The target was a heavy-metal-associated domain-containing protein from Mucilaginibacter.

Target sequence: MAASKTILFKTSMKCAGCVASVTPGLDALKEVRSWKADVSGAEKTLTVDAEETAIPIVVAVLEKVGFKAERIS

Starting antibody Fv: VH: QVQLQQSGAEVKKPGESLKISCEASGYDFTIYPIGWVRQMPGKGLEWMGIIDPGDSRTRYSPPFQGQVTITADRSITTAYLEWSSLKASDTAMYYCARAGLALTGGYLDPWGQGTLVTVSS VL: DIQMTQSPDSLAVSLGERATINCESSQTLVSSRSDDNLLAWYQQKPGQPPKLLISWASDRASGVPDRFSGSGSGTSFTLTISSLQAEDVAVYYCQQYHSSPVTFGQGTRLEIK

The predicted pose of the binder on its target:
């Protein structure tokens, strides 16, 4: 059975305001079971619990509000 | 595979109406906007406008505002570009393309194969 | 609103040599939110639709050979082809997506010398 996985993205989000802007889009994705952004470090990350088929959709949600995202795991 | 398939070439006379189509496949049509680009013979690329199929909102580049209508039908994952009355100066290749940044357009990938529209008396 | 100017308008380069195409914008293309440069490059071969080469000023699109690279920031950007191949004969366009409406450069025609 295909189960959700932990998928890590590198992103261009800079701050909490950036995270706030992507929150409605990410929360609306039924393919995403949970997510967490970490913008405190040098590398800005988004961790997503979802099936791999959700990867393009997560990227699209971030890009739609102006942020780049790239899977790194 | 993500594809945009456009309707076939058109030969029309001035004053006739025309609606050309861009059928999307291989992705969730409601997530990405669809943009339209004109290329007149021997000329560069001109942005015409964009539609977000999720909410049907549109934005037009000023030269095309009021000159064309962009619509989408989510049930058949198809975007449309329509003229109510064609002019000879509408002779061009018309591309649809998938965009990424809401109504600002984003980078465009993929592109449809193009629809050649020839308007002559 | 944002004007995009490419240089040169046309260019002839010998096979295996470096080709350089410049693109200048009338306003900054840096996102105030992310510091990304909102600039893309396209290749258009005769009789074909344009094809995305580079997004975000420097990110190569999937399937694009690594001889293509994008660089620059702010208002000045460069597309470089490190070793020209015969199949690279095309018109190249830059495009900004920083502000509506989207605008393209006028295009640069690349030929084999």
């Amino acid at each position: 059975m295909a189960a959700s996985k932990t998928i890590l993205f590198k992103t261009s989000m800079k701050c909490a305001g950036c995270v706030a802007s992507v929150t409605p889009g990410l929360d609306a994705l039924k393919e995403v079971r949970s997510w967490k952004a970490d913008v405190s470090g040098a590398e800005k990350t988004l961790t997503v619990d979802a099936e791999e088929t959700a990867i393009p959709i997560v990227v699209a949600v971030l890009e739609k509000v102006g942020f780049k995202a790239e899977r790194i795991s | 595979q993500v594809q945009l398939q456009q309707s076939g070439a058109e030969v029309k006379k001035p004053g006739e109406s025309l609606k050309i189509s861009c059928e999307a496949s291989g992705y969730d049509f409601t997530i990405y906007p669809i943009g339209w680009v004109r290329q007149m013979p021997g000329k560069g690329l001109e942005w015409m406008g964009i539609i977000d199929p999720g909410d049907s909102r549109t934005r037009y580049s000023p030269p095309f505002q009021g000159q064309v209508t962009i619509t989408a039908d989510r049930s058949i994952t198809t975007a449309y570009l329509e003229w109510s009355s064609l002019k000879a100066s509408d002779t061009a290749m018309y591309y649809c393309a998938r965009a990424g940044l809401a109504l600002t357009g984003g980078y465009l990938d993929p592109w449809g194969q193009g629809t050649l529209v020839t308007v002559s008396s | 609103d944002i004007q995009m100017t490419q240089s040169p308008d046309s260019l002839a380069v010998s096979l295996g040599e470096r080709a350089t195409i410049n693109c200048e914008s009338s306003q900054t293309l840096v996102s105030s939110r992310s510091d990304d440069n909102l600039l893309a490059w396209y290749q258009q071969k005769p009789g074909q639709p344009p094809k995305l080469l580079i997004s975000w000023a420097s990110d190569r699109a999937s399937g694009v050979p690594d001889r293509f690279s994008g660089s620059g920031s702010g208002t000045s950007f460069t597309l470089t082809i490190s070793s020209l191949q015969a199949e690279d004969v095309a018109v190249y366009y830059c495009q900004q997506y920083h502000s509506s409406p989207v605008t393209f450069g006028q295009g640069t025609r690349l030929e084999i010398k």

All structures and binding outcomes here, however believable, were computed rather than measured.

## Step 1

Heavy-chain (HC) D52N + light-chain (LC) S32Q, numbered sequentially along each chain, gave a far poorer predicted binder than the starting template. HC Asp52 had formed a salt bridge with target Lys64, while LC Ser32 had no stable contact. Losing the charge may have mattered, but the variant could not be placed reliably on the target.

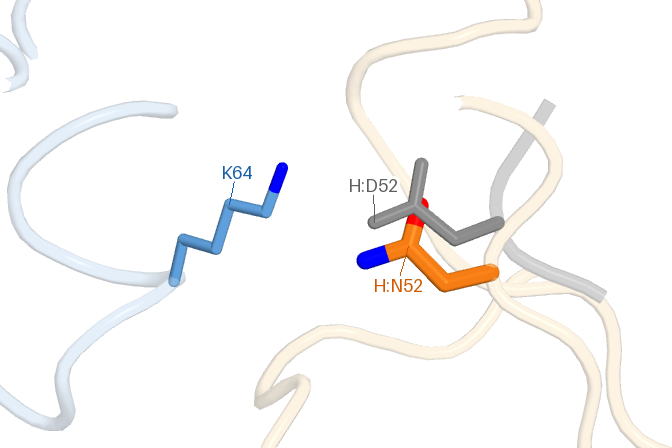
HC D52N is shown with the old side chain in gray, the new in orange and target Lys64 in blue. Here and below, any dashes link polar atoms that lie close in one sampled model; only those that persist from model to model count as bonds in the text.

## Step 2

HC L101E + LC W56Y was far inferior by the score. HC Leu101 had rested against target Lys64 and Gly66, and LC Trp56 against target Glu63, Phe67 and Lys68. No dependable pose emerged; an added charge and a smaller ring may both have disturbed this packing.

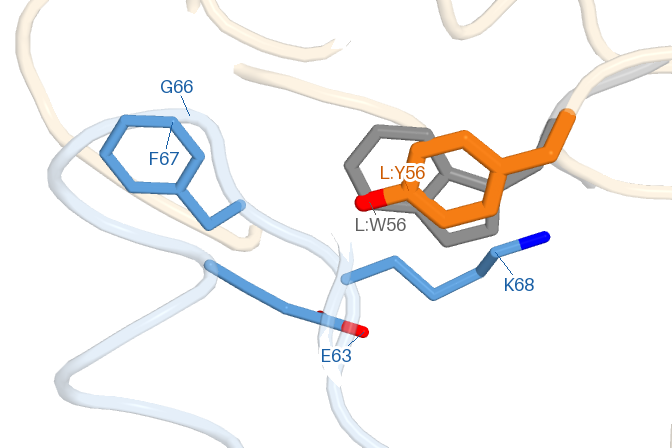
LC W56Y is overlaid on the template pose beside target Glu63, Phe67 and Lys68.

## Step 3

With HC I31L + LC W56D, the antibody was a much poorer predicted binder, of uncertain placement. HC Ile31 had hydrogen-bonded to target Lys64 through its backbone, as leucine also could. Suspicion therefore fell on LC Asp56, which replaced a broad ring with a negative charge near target Glu63.

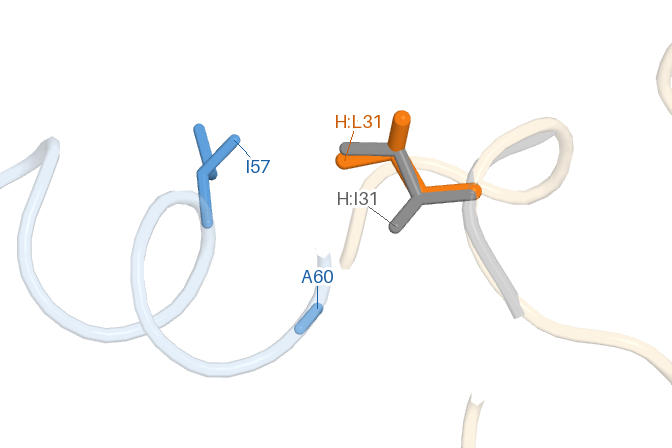
HC I31L is overlaid on the template pose near target Ile57 and Ala60.

## Step 4

HC D52Q + LC S34Y + LC D59Y proved greatly inferior by the score, with no credible pose. The edits removed the salt-bridge partners of target Lys64 and Lys68 and put a bulky ring where LC Ser34 had fitted against target Ser12 and Phe67. Any of these could have been responsible.

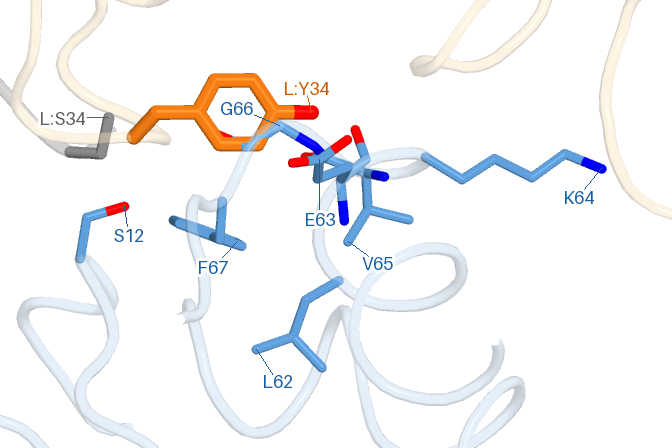
LC S34Y is overlaid on the template pose near target Ser12 and Leu62 through Phe67.

## Step 5

HC D52S + HC Y107D made a far poorer predicted binder, whose position was unresolved. HC Tyr107 had packed against and hydrogen-bonded to target Glu63, which aspartate would probably repel. HC Ser52 also lacked the charge that had paired with target Lys64.

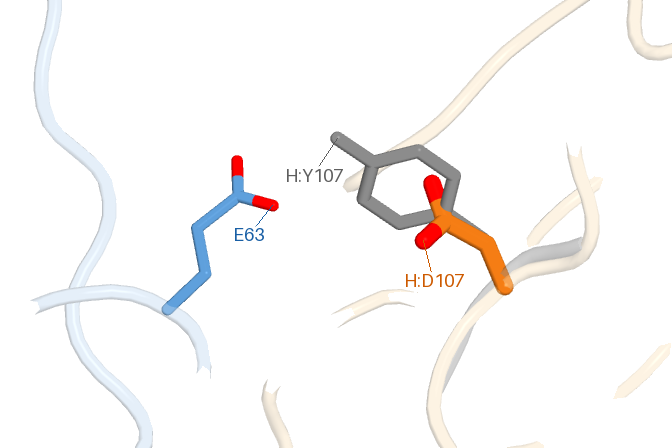
HC Y107D is overlaid on the template pose beside target Glu63.

## Step 6

HC L101M + LC S58D made a far better predicted binder and became the template. In CDR-H3, HC Met101 kept leucine's contact with target Gly66 but not with target Lys64, which now met HC Pro33. In CDR-L2, LC Asp58 brushed target Lys68, where serine had made no lasting contact. Charge attraction and methionine's flexibility may have helped, though these modest shifts did not fully explain so large a gain.

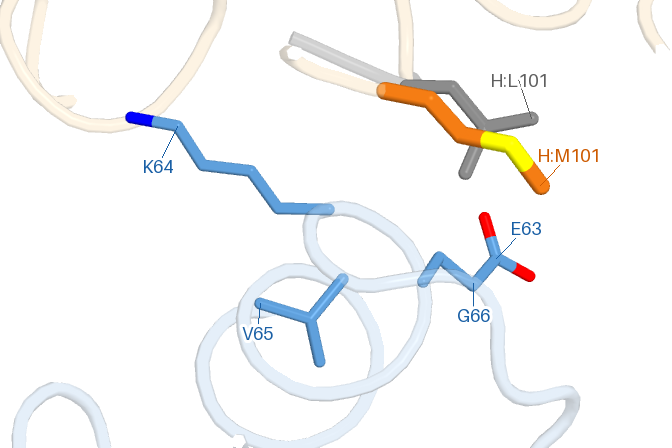
HC L101M is shown beside target Glu63 through Gly66.

## Step 7

HC T30L + HC L103R + LC R33Q was superior by the score, and all three edits were carried forward. HC position 30 still only grazed target Lys64, and HC position 103 remained without a steady partner. LC Gln33 stayed against target Phe67 but lost arginine's hydrogen bonds to target Ser21 and the Val65 backbone. HC Pro33 also loosened from target Lys64. The contacts did not account for the improvement.

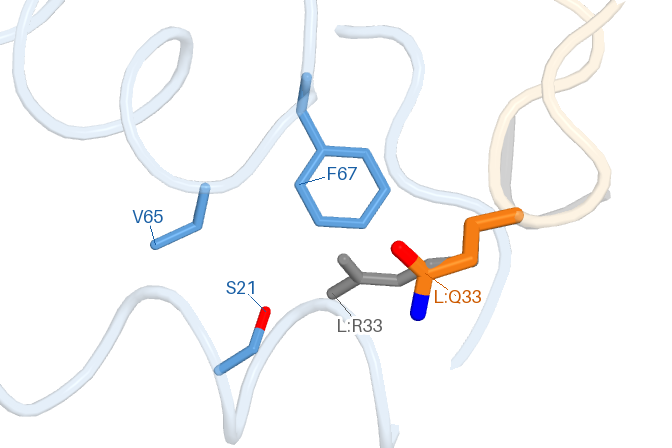
LC R33Q is shown with target Ser21, Val65 and Phe67.

## Step 8

HC I31F + HC P33D, both in CDR-H1, yielded a better predicted binder and the next template. HC Ile31 had by then been touching target Ile57; phenylalanine instead lay across Ala60, Val61 and Lys64 of the target helix, keeping the backbone hydrogen bond to Lys64. HC Asp33 found no steady partner, so the ring's broader coverage was the likelier cause, though it was not tested alone.

The gain came despite losing HC Tyr32's packing against target Ala60 and the salt bridges from HC Asp52 to target Lys64 and LC Asp59 to target Lys68.

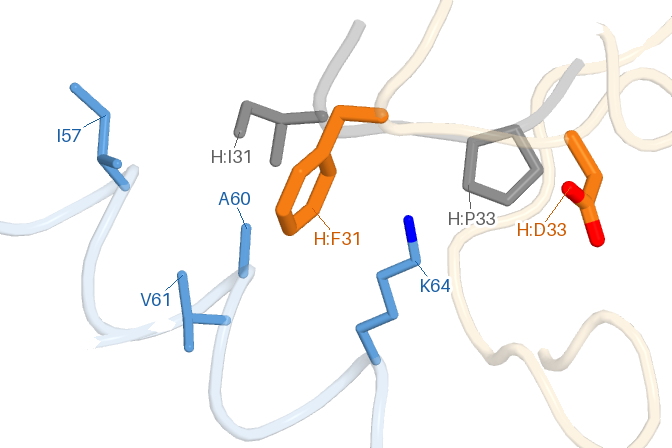
HC I31F + HC P33D is shown with target Ile57, Ala60, Val61 and Lys64.

## Step 9

HC F29L + LC D36R was far inferior by the score and had no trustworthy pose. LC Asp36 had hydrogen-bonded to target Ser12, and arginine there may have been repelled by nearby target Lys68. HC Phe29 had no stable target contact but might have supported its loop.

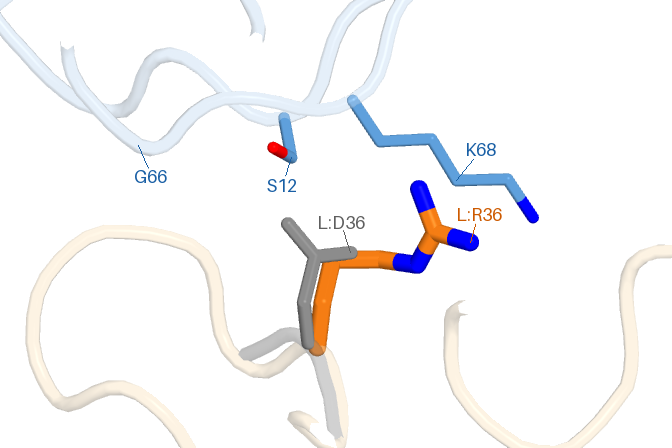
LC D36R is overlaid on the template pose near target Ser12, Gly66 and Lys68.

## Step 10

Combining HC G100V + HC Y107F + LC D35K produced a much poorer predicted binder that could not be positioned reliably. LC Lys35 reversed the charge that had paired with target Lys14, and HC Phe107 lacked the hydroxyl for bonding to target Glu63. Both seemed costly, whereas HC Gly100 had only skimmed the target.

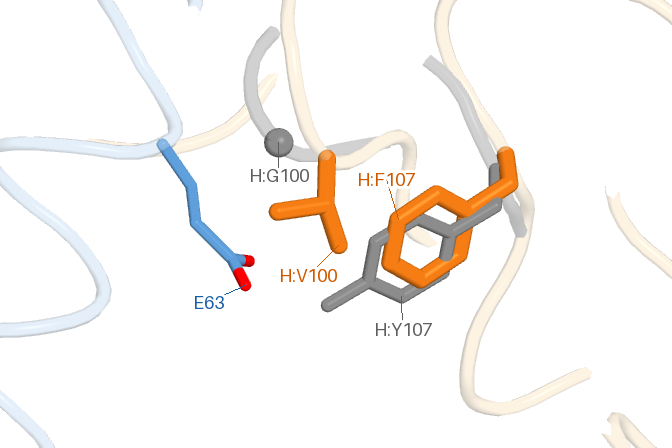
HC G100V + HC Y107F is overlaid on the template pose beside target Glu63.

## Step 11

HC L30T + LC W56D was greatly inferior by the score, leaving the pose uncertain. The HC edit merely restored a peripheral starting residue. The likelier culprit was losing LC Trp56, which covered target Glu63, Phe67 and Lys68 and by now also hydrogen-bonded to Glu63.

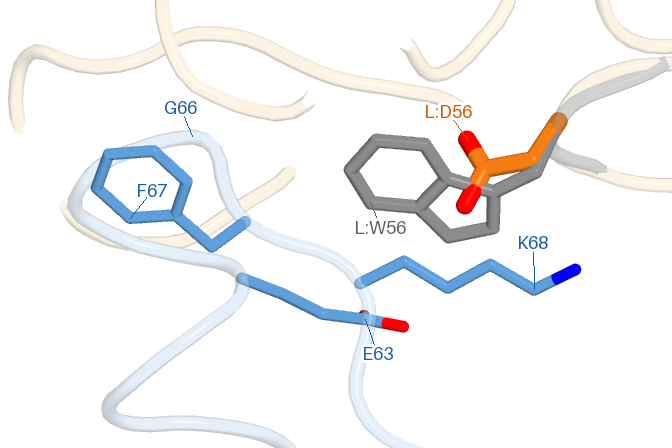
LC W56D is overlaid on the template pose beside target Glu63, Phe67 and Lys68.

## Step 12

After HC G100N + LC Q33W, the antibody was a far poorer predicted binder with no settled pose. HC Gly100 had lightly touched target Glu63 and Lys64, and LC Gln33 had leaned on target Phe67. Both replacements were larger, so crowding was possible at either site.

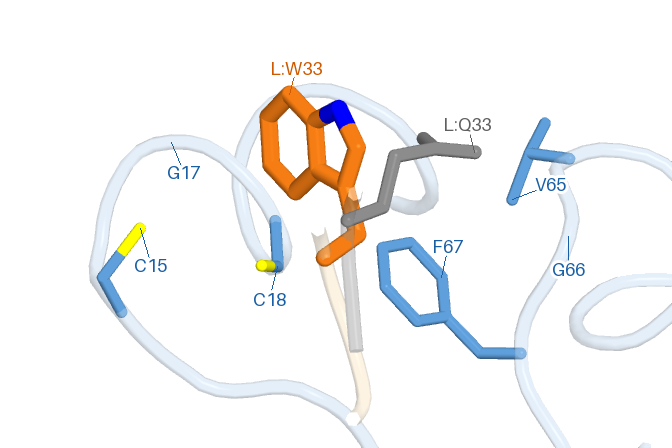
LC Q33W is overlaid on the template pose near target Cys18, Val65 and Phe67.

## Step 13

HC G100T + LC D36E was about level by the score and was not adopted. HC Thr100 grazed target Glu63 and Lys64 as glycine had, while LC Glu36 traded the hydrogen bond to target Ser12 for packing against Ser12 and Lys68. HC Phe31 gained contact with target Ile57, and LC Ser34 lost it with target Ser12. Tolerance of threonine suggested that similarly shaped valine had not been the main problem in step 10.

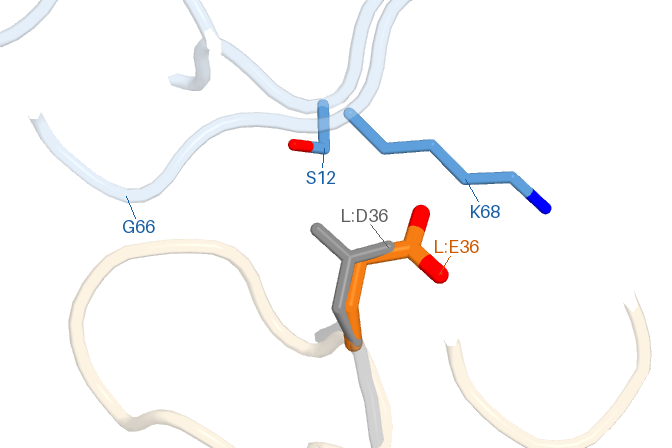
LC D36E is shown with target Ser12, Gly66 and Lys68.

## Step 14

HC Y32I + LC S34R resulted in a much poorer predicted binder, without a reliable placement. HC Tyr32 had scarcely reached target Ala60, but LC Ser34 had nestled against target Ser12 and Phe67. Arginine may have been too long there, or repelled by target Lys14.

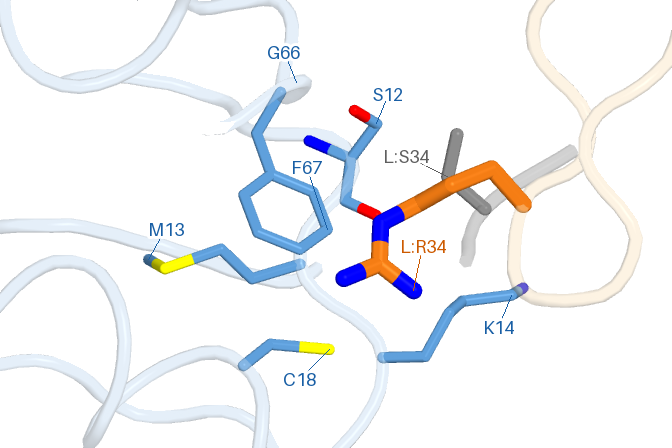
LC S34R is overlaid on the template pose near target Ser12, Lys14 and Phe67.

## Step 15

HC A102K + LC S34T + LC D36Q was far inferior by the score, and the antibody moved to another site. HC Ala102 had packed against target Lys64, their backbones hydrogen-bonded; lysine instead bonded to the backbones of target Asp27 and Val32. LC Thr34 and LC Gln36 left target Ser12 for target Ala28 and Lys30, respectively. The move suggested that the original fit had been spoiled.

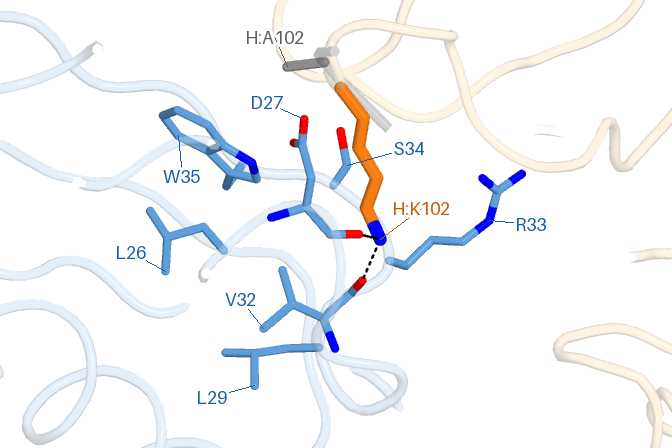
HC A102K is shown near target Asp27 and Val32, with the template overlaid on the new pose.

## Step 16

HC A102D + LC S34Q gave a far poorer predicted binder and no convincing pose. Both edits enlarged small residues, one against target Lys64 and the other against target Ser12 and Phe67. With both charges now faring badly at HC position 102, limited room seemed plausible, although both variants had also replaced LC Ser34.

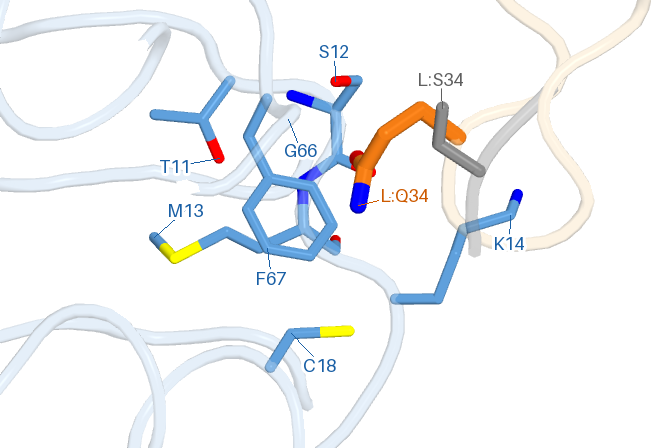
LC S34Q is overlaid on the template pose near target Ser12, Lys14 and Phe67.

## Step 17

HC F31W + HC Y107R came out greatly inferior by the score, its placement unresolved. Tryptophan may have overfilled phenylalanine's site on target Ala60, Val61 and Lys64. Arginine could in principle pair with target Glu63, but perhaps could not reproduce tyrosine's ring packing.

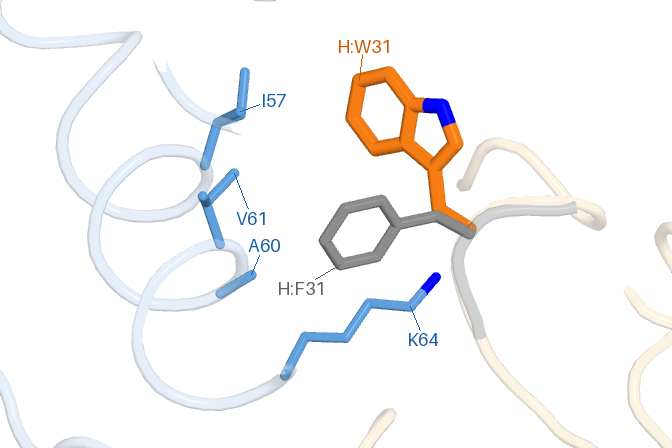
HC F31W is overlaid on the template pose near target Ala60, Val61 and Lys64.

## What the predictions favored

The best design was the step 8 template, a far better predicted binder than the start, with a confidently modelled interface. It carried HC T30L + I31F + P33D + L101M + L103R and LC R33Q + S58D.

Final sequence: VH: QVQLQQSGAEVKKPGESLKISCEASGYDFLFYDIGWVRQMPGKGLEWMGIIDPGDSRTRYSPPFQGQVTITADRSITTAYLEWSSLKASDTAMYYCARAGMARTGGYLDPWGQGTLVTVSS VL: DIQMTQSPDSLAVSLGERATINCESSQTLVSSQSDDNLLAWYQQKPGQPPKLLISWADDRASGVPDRFSGSGSGTSFTLTISSLQAEDVAVYYCQQYHSSPVTFGQGTRLEIK

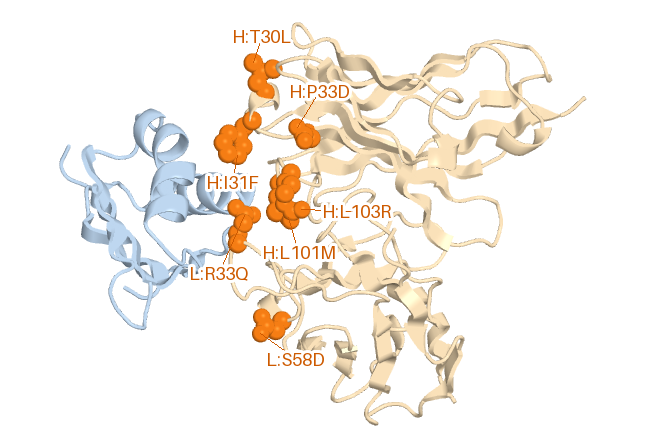
The final complex is shown with the target pale blue, the binder pale orange and the edited side chains as orange spheres.

Along the target helix, the predictions favored HC Phe31 over target Ala60, Val61 and Lys64, small HC Ala102 against Lys64, and hydrogen-bonding aromatics, HC Tyr107 and LC Trp56, at target Glu63. Flexible, nonpolar HC Met101 accompanied the largest gain.

At the target loops, they favored acidic and polar partners. In the final model, LC Asp35 and LC Asp58 formed salt bridges with target Lys14 and Lys68, respectively, with LC Asp59 also against Lys68. LC Asp36 hydrogen-bonded to target Ser12, and glutamate was tolerated in its place. LC Gln33 and compact LC Ser34 met target Phe67.

The predictions argued against replacing LC Trp56 or HC Tyr107, enlarging LC Ser34 or HC Ala102, and putting positive charge at LC positions 35 or 36. Keeping HC Asp52 also looked prudent, although its salt bridge did not persist. Because every step combined edits, these preferences were inferences from patterns rather than isolated effects.